The target is an ABM domain-containing protein from Bacillota.

Target sequence: MFVRVVTFKSKEGKEERVRKLGRETLVPINKEAGSVQVYFLEPHADNDSFGVVSVWKEHETLETMKNSERYRALIQGLAPLVGSLTDTVYVSE

Starting nanobody, numbered sequentially along the chain: QLQLVESGGGLVQAGGSMRLSCAASRNILTYTVGWHRQAPGKQRELVAKIIFFNPSYADSVKGRFTISRDNTKNTVYLQMNSLKVEDTAVYYCAAYDEETDEYYWGQGTQVTVSS

Co-folded model of the target and the binder:
Amino acid sequence: MFVRVVTFKSKEGKEERVRKLGRETLVPINKEAGSVQVYFLEPHADNDSFGVVSVWKEHETLETMKNSERYRALIQGLAPLVGSLTDTVYVSE
Amino acid sequence: QLQLVESGGGLVQAGGSMRLSCAASRNILTYTVGWHRQAPGKQRELVAKIIFFNPSYADSVKGRFTISRDNTKNTVYLQMNSLKVEDTAVYYCAAYDEETDEYYWGQGTQVTVSS
Repeated sequence: MFVRVVTFKSKEGKEERVRKLGRETLVPINKEAGSVQVYFLEPHADNDSFGVVSVWKEHETLETMKNSERYRALIQGLAPLVGSLTDTVYVSE
Repeated sequence: QLQLVESGGGLVQAGGSMRLSCAASRNILTYTVGWHRQAPGKQRELVAKIIFFNPSYADSVKGRFTISRDNTKNTVYLQMNSLKVEDTAVYYCAAYDEETDEYYWGQGTQVTVSS
């Protein structure tokens, strides 16, 4: 299994727009692309990051989603809302 | 206010490799950063771009060029392998601010590929 962990810190005042994008677009795009499990993570405390954790059977399926026009448009929409972002893929059994 | 400085260009033989750097005066993680090139008498064309850690490439350079970034140095790189004479151009770094719709351009660096 491949586990992708993305974290991003919302700009001040953009938290609700990030939350809406996460729930309405980030989760569905991963599910529709074939992710076996997707979580949108909301900050527990002020100044904590948001995140998306997604689980994939095959790395190629994840890369196909990342190369889609829909995904590229989504991350262009995310860019003005966040001040930082990390993106790491793990291998899990 | 954002300043971009390209470096790493020069003369290289066909089949060779070269790495270009684009150093930014501040953090550009949230910008779409791209490399463009302009050959003499041609229009400027996008070669590669990166938003966060998601690269994309023009068909003419896929498999030969790799765009990457080091956010601790506010720098974006273009690794160019298997260079061809037709890759000869001035290469420009550009950063696009998705929030303001503003483009920032470097001054360019010459890449010359000799046969």

All structures and binding outcomes described here are computed predictions, not measurements.

What happens with isoleucine in place of Leu29, a residue in the binder's CDR1 loop that rests against the target's Ser84 and Leu85?

Prediction: This mutant is a better predicted binder and becomes the incumbent, the design on which further swaps are made. Ile29 only grazes target Gly83, Ser84 and Leu85, so the contacts do not explain the gain.

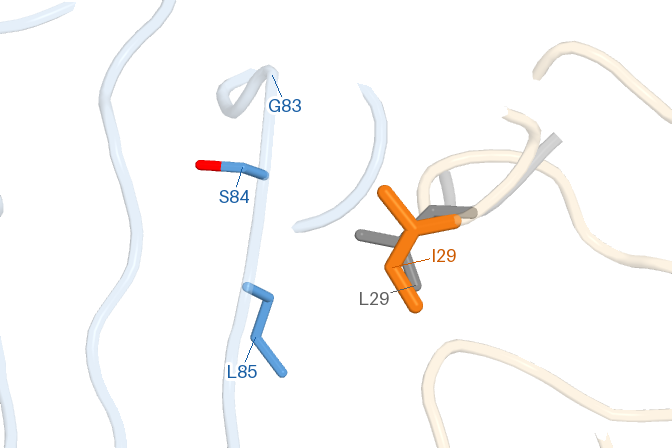
Isoleucine (orange) in place of Leu29 (gray), with target Gly83, Ser84 and Leu85 (blue). Dashes in these pictures mark polar contacts in a single prediction; the text follows the consensus of the predictions, so the two can differ.

In CDR2, the binder's Ser56 just brushes target Arg72. What does threonine in its place do?

Prediction: Modelled binding is about the same, and the incumbent stays. Threonine meets Arg72 just as lightly, so its extra methyl group probably has little to grip. Elsewhere, binder Glu98 loses its packing with target Pro80.

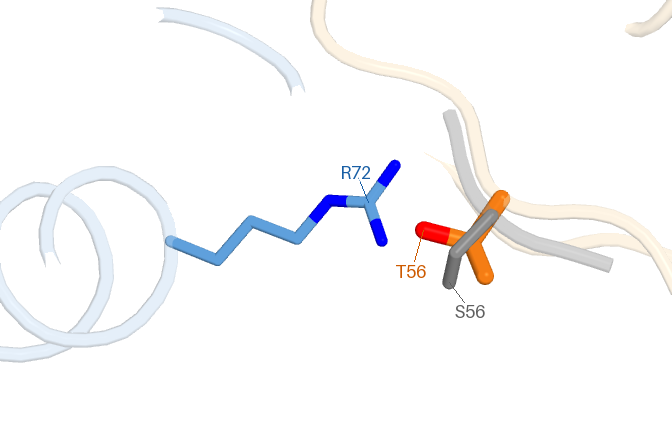
Threonine in place of Ser56, with target Arg72.

How about serine in place of Thr30, which lies in CDR1 against the target's Val82 and Gly83?

Prediction: The swap gives a better predicted binder, and the incumbent now carries both Ile29 and Ser30. The serine hydrogen-bonds to target Lys11, which gives up its salt bridge with binder Glu99. The binder's Asn27 gains a hydrogen bond to the backbone of target Gly83, Ile29 settles against that glycine, and binder Glu98 hydrogen-bonds to target Gln76. Shedding a methyl group may let the loop seat more closely.

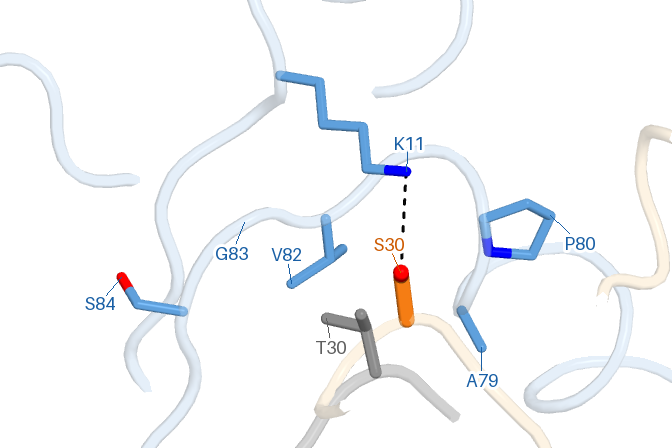
Serine in place of Thr30, with target residues including Lys11, Val82 and Gly83.

Binder Ile29 now leans on Gly83, in a target strand. What follows from arginine in its place?

Prediction: A far poorer predicted binder results, with no reliable placement on the target. A long, charged side chain probably fits badly where leucine and isoleucine are accepted.

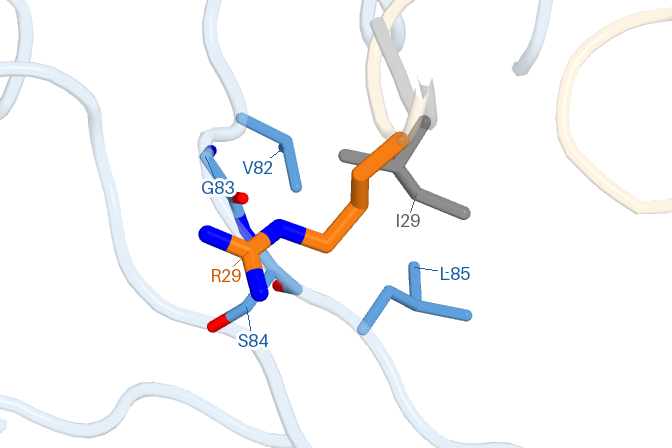
Arginine in place of Ile29, overlaid on the incumbent's pose beside target Val82 through Leu85.

What about tryptophan in place of Pro55, a CDR2 residue whose backbone hydrogen-bonds to target Arg72?

Prediction: This is a much poorer predicted binder, and its bound position is uncertain. Proline may hold the backbone in shape for that bond, or the large indole ring may lack room.

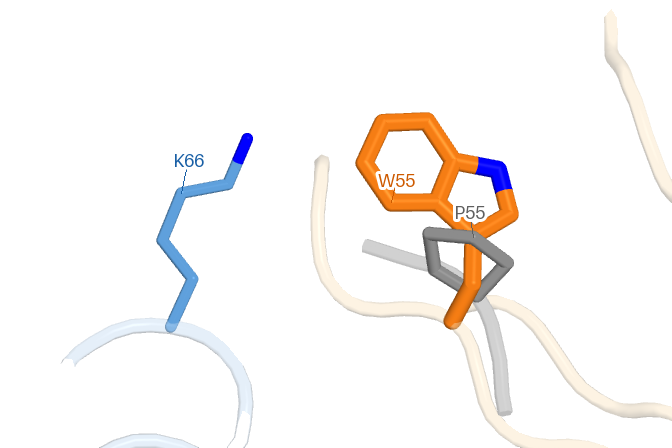
Tryptophan in place of Pro55, overlaid on the incumbent's pose with target Lys66.

Also in CDR2, Ile51 sits against Ile75 and Gln76 on a target helix. How does aspartate fare in its place?

Prediction: The mutant is a far poorer predicted binder, without a trustworthy docking arrangement. The likely cost is trading hydrophobic contact with Ile75 for a charge that prefers water.

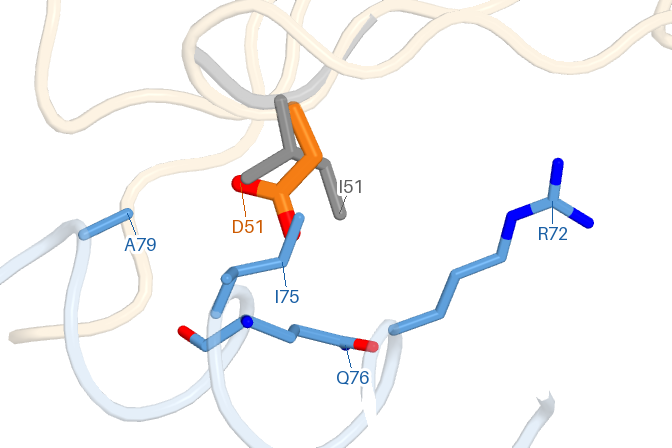
Aspartate in place of Ile51, overlaid on the incumbent's pose with target Arg72, Ile75, Gln76 and Ala79.

The binder's Phe52 nestles among the target's Ile75, Leu78, Ala79, Val82 and Leu85. What if valine stands in its place?

Prediction: Valine makes a much poorer predicted binder, for which no dependable complex emerges. Though hydrophobic, it is presumably too short to span the nonpolar patch that the ring covers.

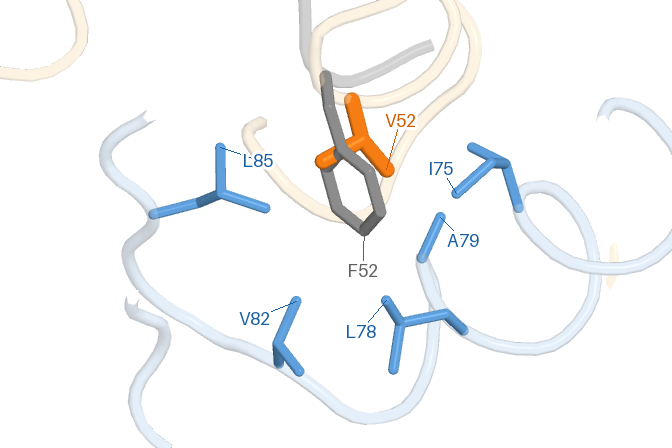
Valine in place of Phe52, with target Ile75, Leu78, Ala79, Val82 and Leu85.

Back in CDR1, what comes of asparagine in place of Ile29, against target Gly83?

Prediction: It is a far poorer predicted binder and cannot be placed with confidence. Asparagine is close to leucine in size, so this result and the arginine result together suggest that the position needs nonpolar character.

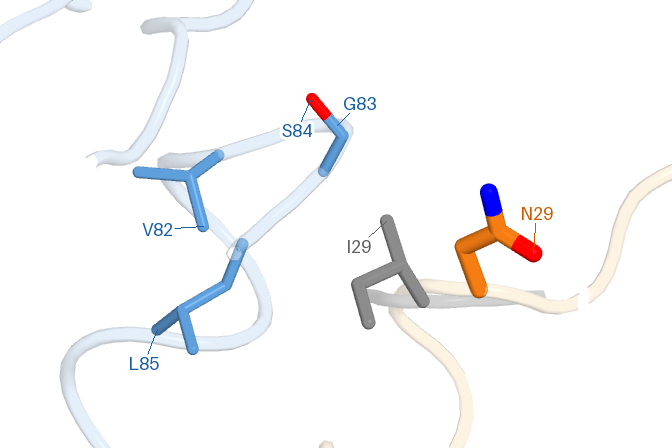
Asparagine in place of Ile29, with target Val82 through Leu85.

Tyr96, in the binder's CDR3, makes no lasting contact with the target. What does arginine in its place bring?

Prediction: The mutant is about level with the incumbent in predicted binding and is not kept. Arg96 finds no steady partner either, which probably explains the indifference, although binder Ile29 gains contact with target Leu85.

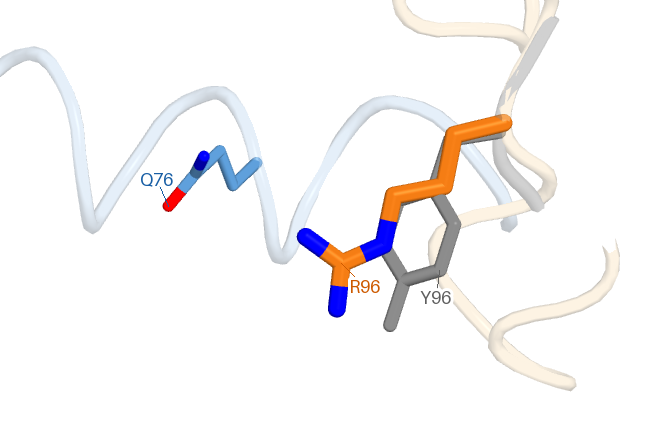
Arginine in place of Tyr96, with target Gln76.

And tyrosine in place of Phe52, the binder's ring on the nonpolar patch around target Leu78 and Val82?

Prediction: One added hydroxyl yields a far poorer predicted binder with an unresolved binding mode. The patch may offer that group neither space nor a hydrogen-bond partner. Taken with valine, this suggests that both size and hydrophobicity matter here.

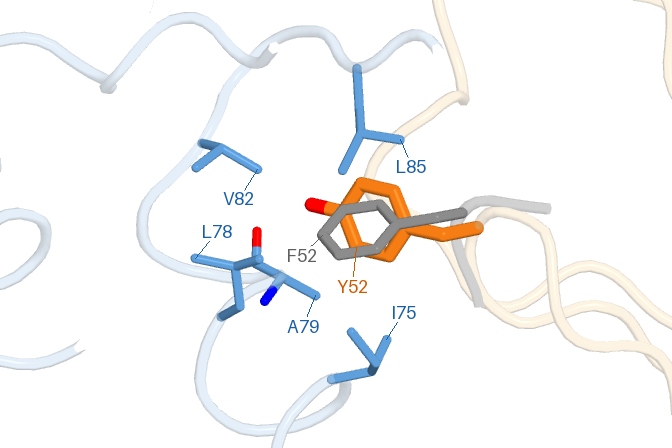
Tyrosine in place of Phe52, with target Ile75, Leu78, Ala79, Val82 and Leu85.

Asn27 in CDR1 hydrogen-bonds to the backbone of target Gly83. How does the binder respond to aspartate in its place?

Prediction: It becomes a much poorer predicted binder. Asp27 only skims Gly83, and binder Asn54 loses a hydrogen bond it makes to target Arg72 in the incumbent. An amide can donate a hydrogen bond to a backbone carbonyl and a carboxylate cannot, which may be the deciding difference.

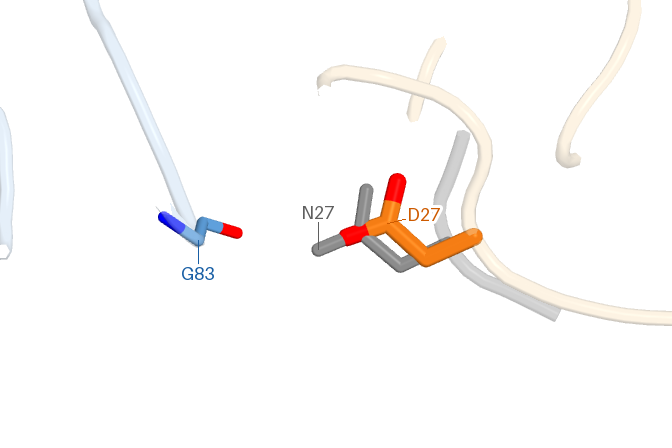
Aspartate in place of Asn27, with target Gly83.

In CDR2, Asn54 hydrogen-bonds to the target's Arg72 and Lys66 backbone while touching its Ile75. What does aspartate in place of Asn54 do?

Prediction: This mutant is a poorer predicted binder. Asp54 forms a salt bridge with target Lys66, hydrogen-bonds to Tyr71 and still touches Ile75, but it lies near the target's negatively charged Asp87. The hydrogen bonds from binder Pro55 to target Arg72 and from binder Glu98 to target Gln76 also disappear. Repulsion and lost bonds plausibly outweigh the new salt bridge.

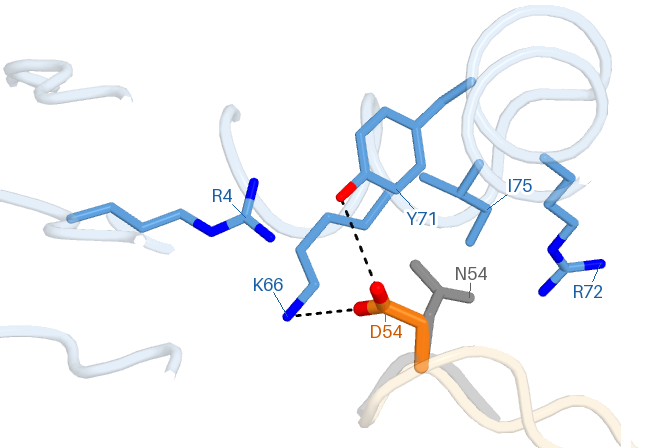
Aspartate in place of Asn54, with target Arg4, Lys66, Tyr71, Arg72 and Ile75.

Glu98 in CDR3 hydrogen-bonds to target Gln76 and lies against both it and Pro80. What is the effect of threonine in its place?

Prediction: Expected binding hardly changes, so the incumbent stands. Thr98 still rests on Gln76 and now bonds to its backbone, while the Pro80 contact goes, as does a salt bridge between binder Glu99 and target Lys14. Keeping a hold on Gln76 may be enough at this position.

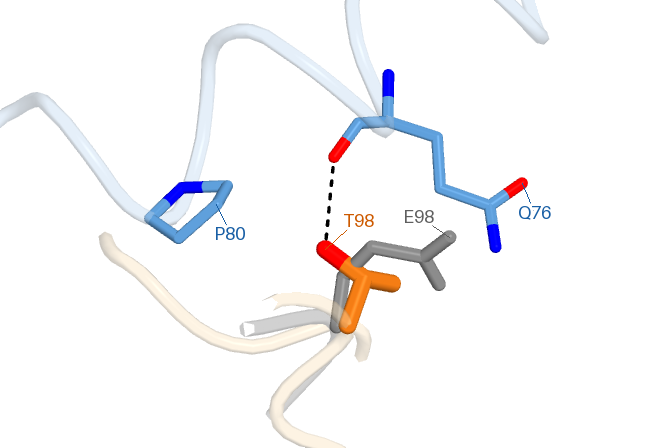
Threonine in place of Glu98, with target Gln76 and Pro80.

What of arginine in place of the binder's Ile51, beside target Ile75 and Gln76?

Prediction: The result is a far poorer predicted binder with no convincing fit to the target. Charges of both signs now fare badly here, pointing to a need for compact hydrophobic packing against the helix.

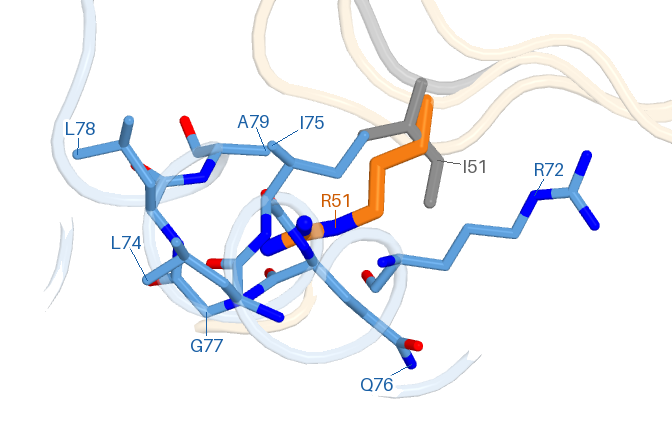
Arginine in place of Ile51, overlaid on the incumbent's pose with target residues including Ile75 and Gln76.

Thr32 in CDR1 makes only glancing contact with target Gln76. Where does histidine in its place leave the design?

Prediction: Histidine leaves it a much poorer predicted binder, of uncertain orientation on the target. So light a contact does not explain the loss, though the ring might crowd the interface or disturb the binder's own loops.

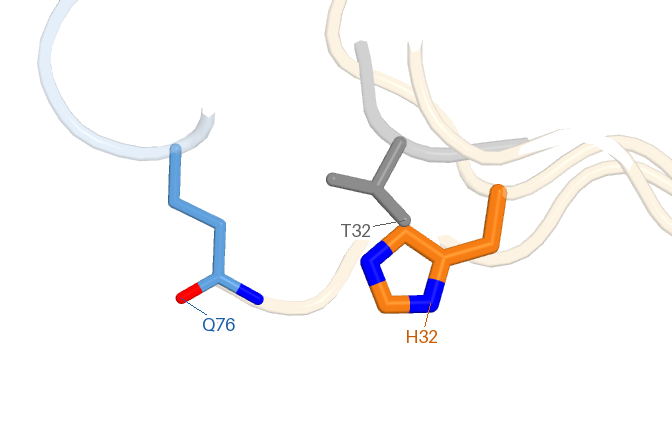
Histidine in place of Thr32, with target Gln76.

In CDR2, Phe53 lies against Leu85 on a target strand. What happens with valine in place of Phe53?

Prediction: The swap produces a far poorer predicted binder. Val53 contacts target Asp87 instead of Leu85, and binder Asn54 loses its hydrogen bond to target Arg72. The smaller side chain probably cannot reach the ring's hydrophobic partner.

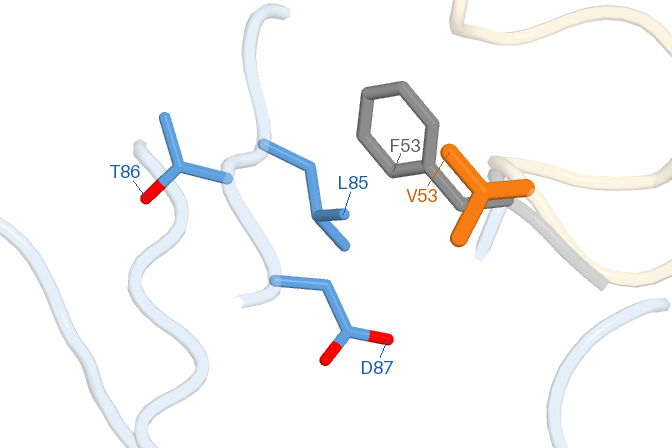
Valine in place of Phe53, with target Leu85, Thr86 and Asp87.

The best design overall carries isoleucine in place of Leu29 and serine in place of Thr30. It is a far better predicted binder than the starting nanobody, and its interface is modelled with confidence.

Final sequence: QLQLVESGGGLVQAGGSMRLSCAASRNIISYTVGWHRQAPGKQRELVAKIIFFNPSYADSVKGRFTISRDNTKNTVYLQMNSLKVEDTAVYYCAAYDEETDEYYWGQGTQVTVSS

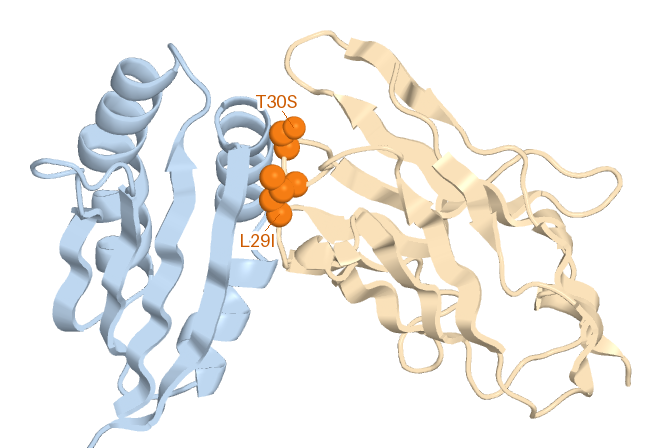
The final complex, with the target pale blue, the binder pale orange and its changed side chains, Ile29 and Ser30, as orange spheres.

What, then, does this target want from a binder? The predictions favor a hydrophobic core in CDR2: Ile51 against target Ile75 and Gln76, Phe52 across the nonpolar patch between helix and strand, and Phe53 on target Leu85. Beside that core, they favor neutral Asn54 and Pro55, both hydrogen-bonded to target Arg72. In CDR1 they favor an amide at 27 and isoleucine at 29, both meeting target Gly83, and serine at 30 reaching target Lys11.

In CDR3, Glu98 meets target Gln76 and Glu99 pairs with target Lys14 and Arg17, though threonine serves about as well at 98. The swaps tried at binder positions 56 and 96 make little difference. The predictions argue against charge at binder position 51, polar or charged residues at 29, aspartate at 27 or 54, shrinking either phenylalanine, adding a hydroxyl to Phe52, and bulky aromatic rings at 32 or 55.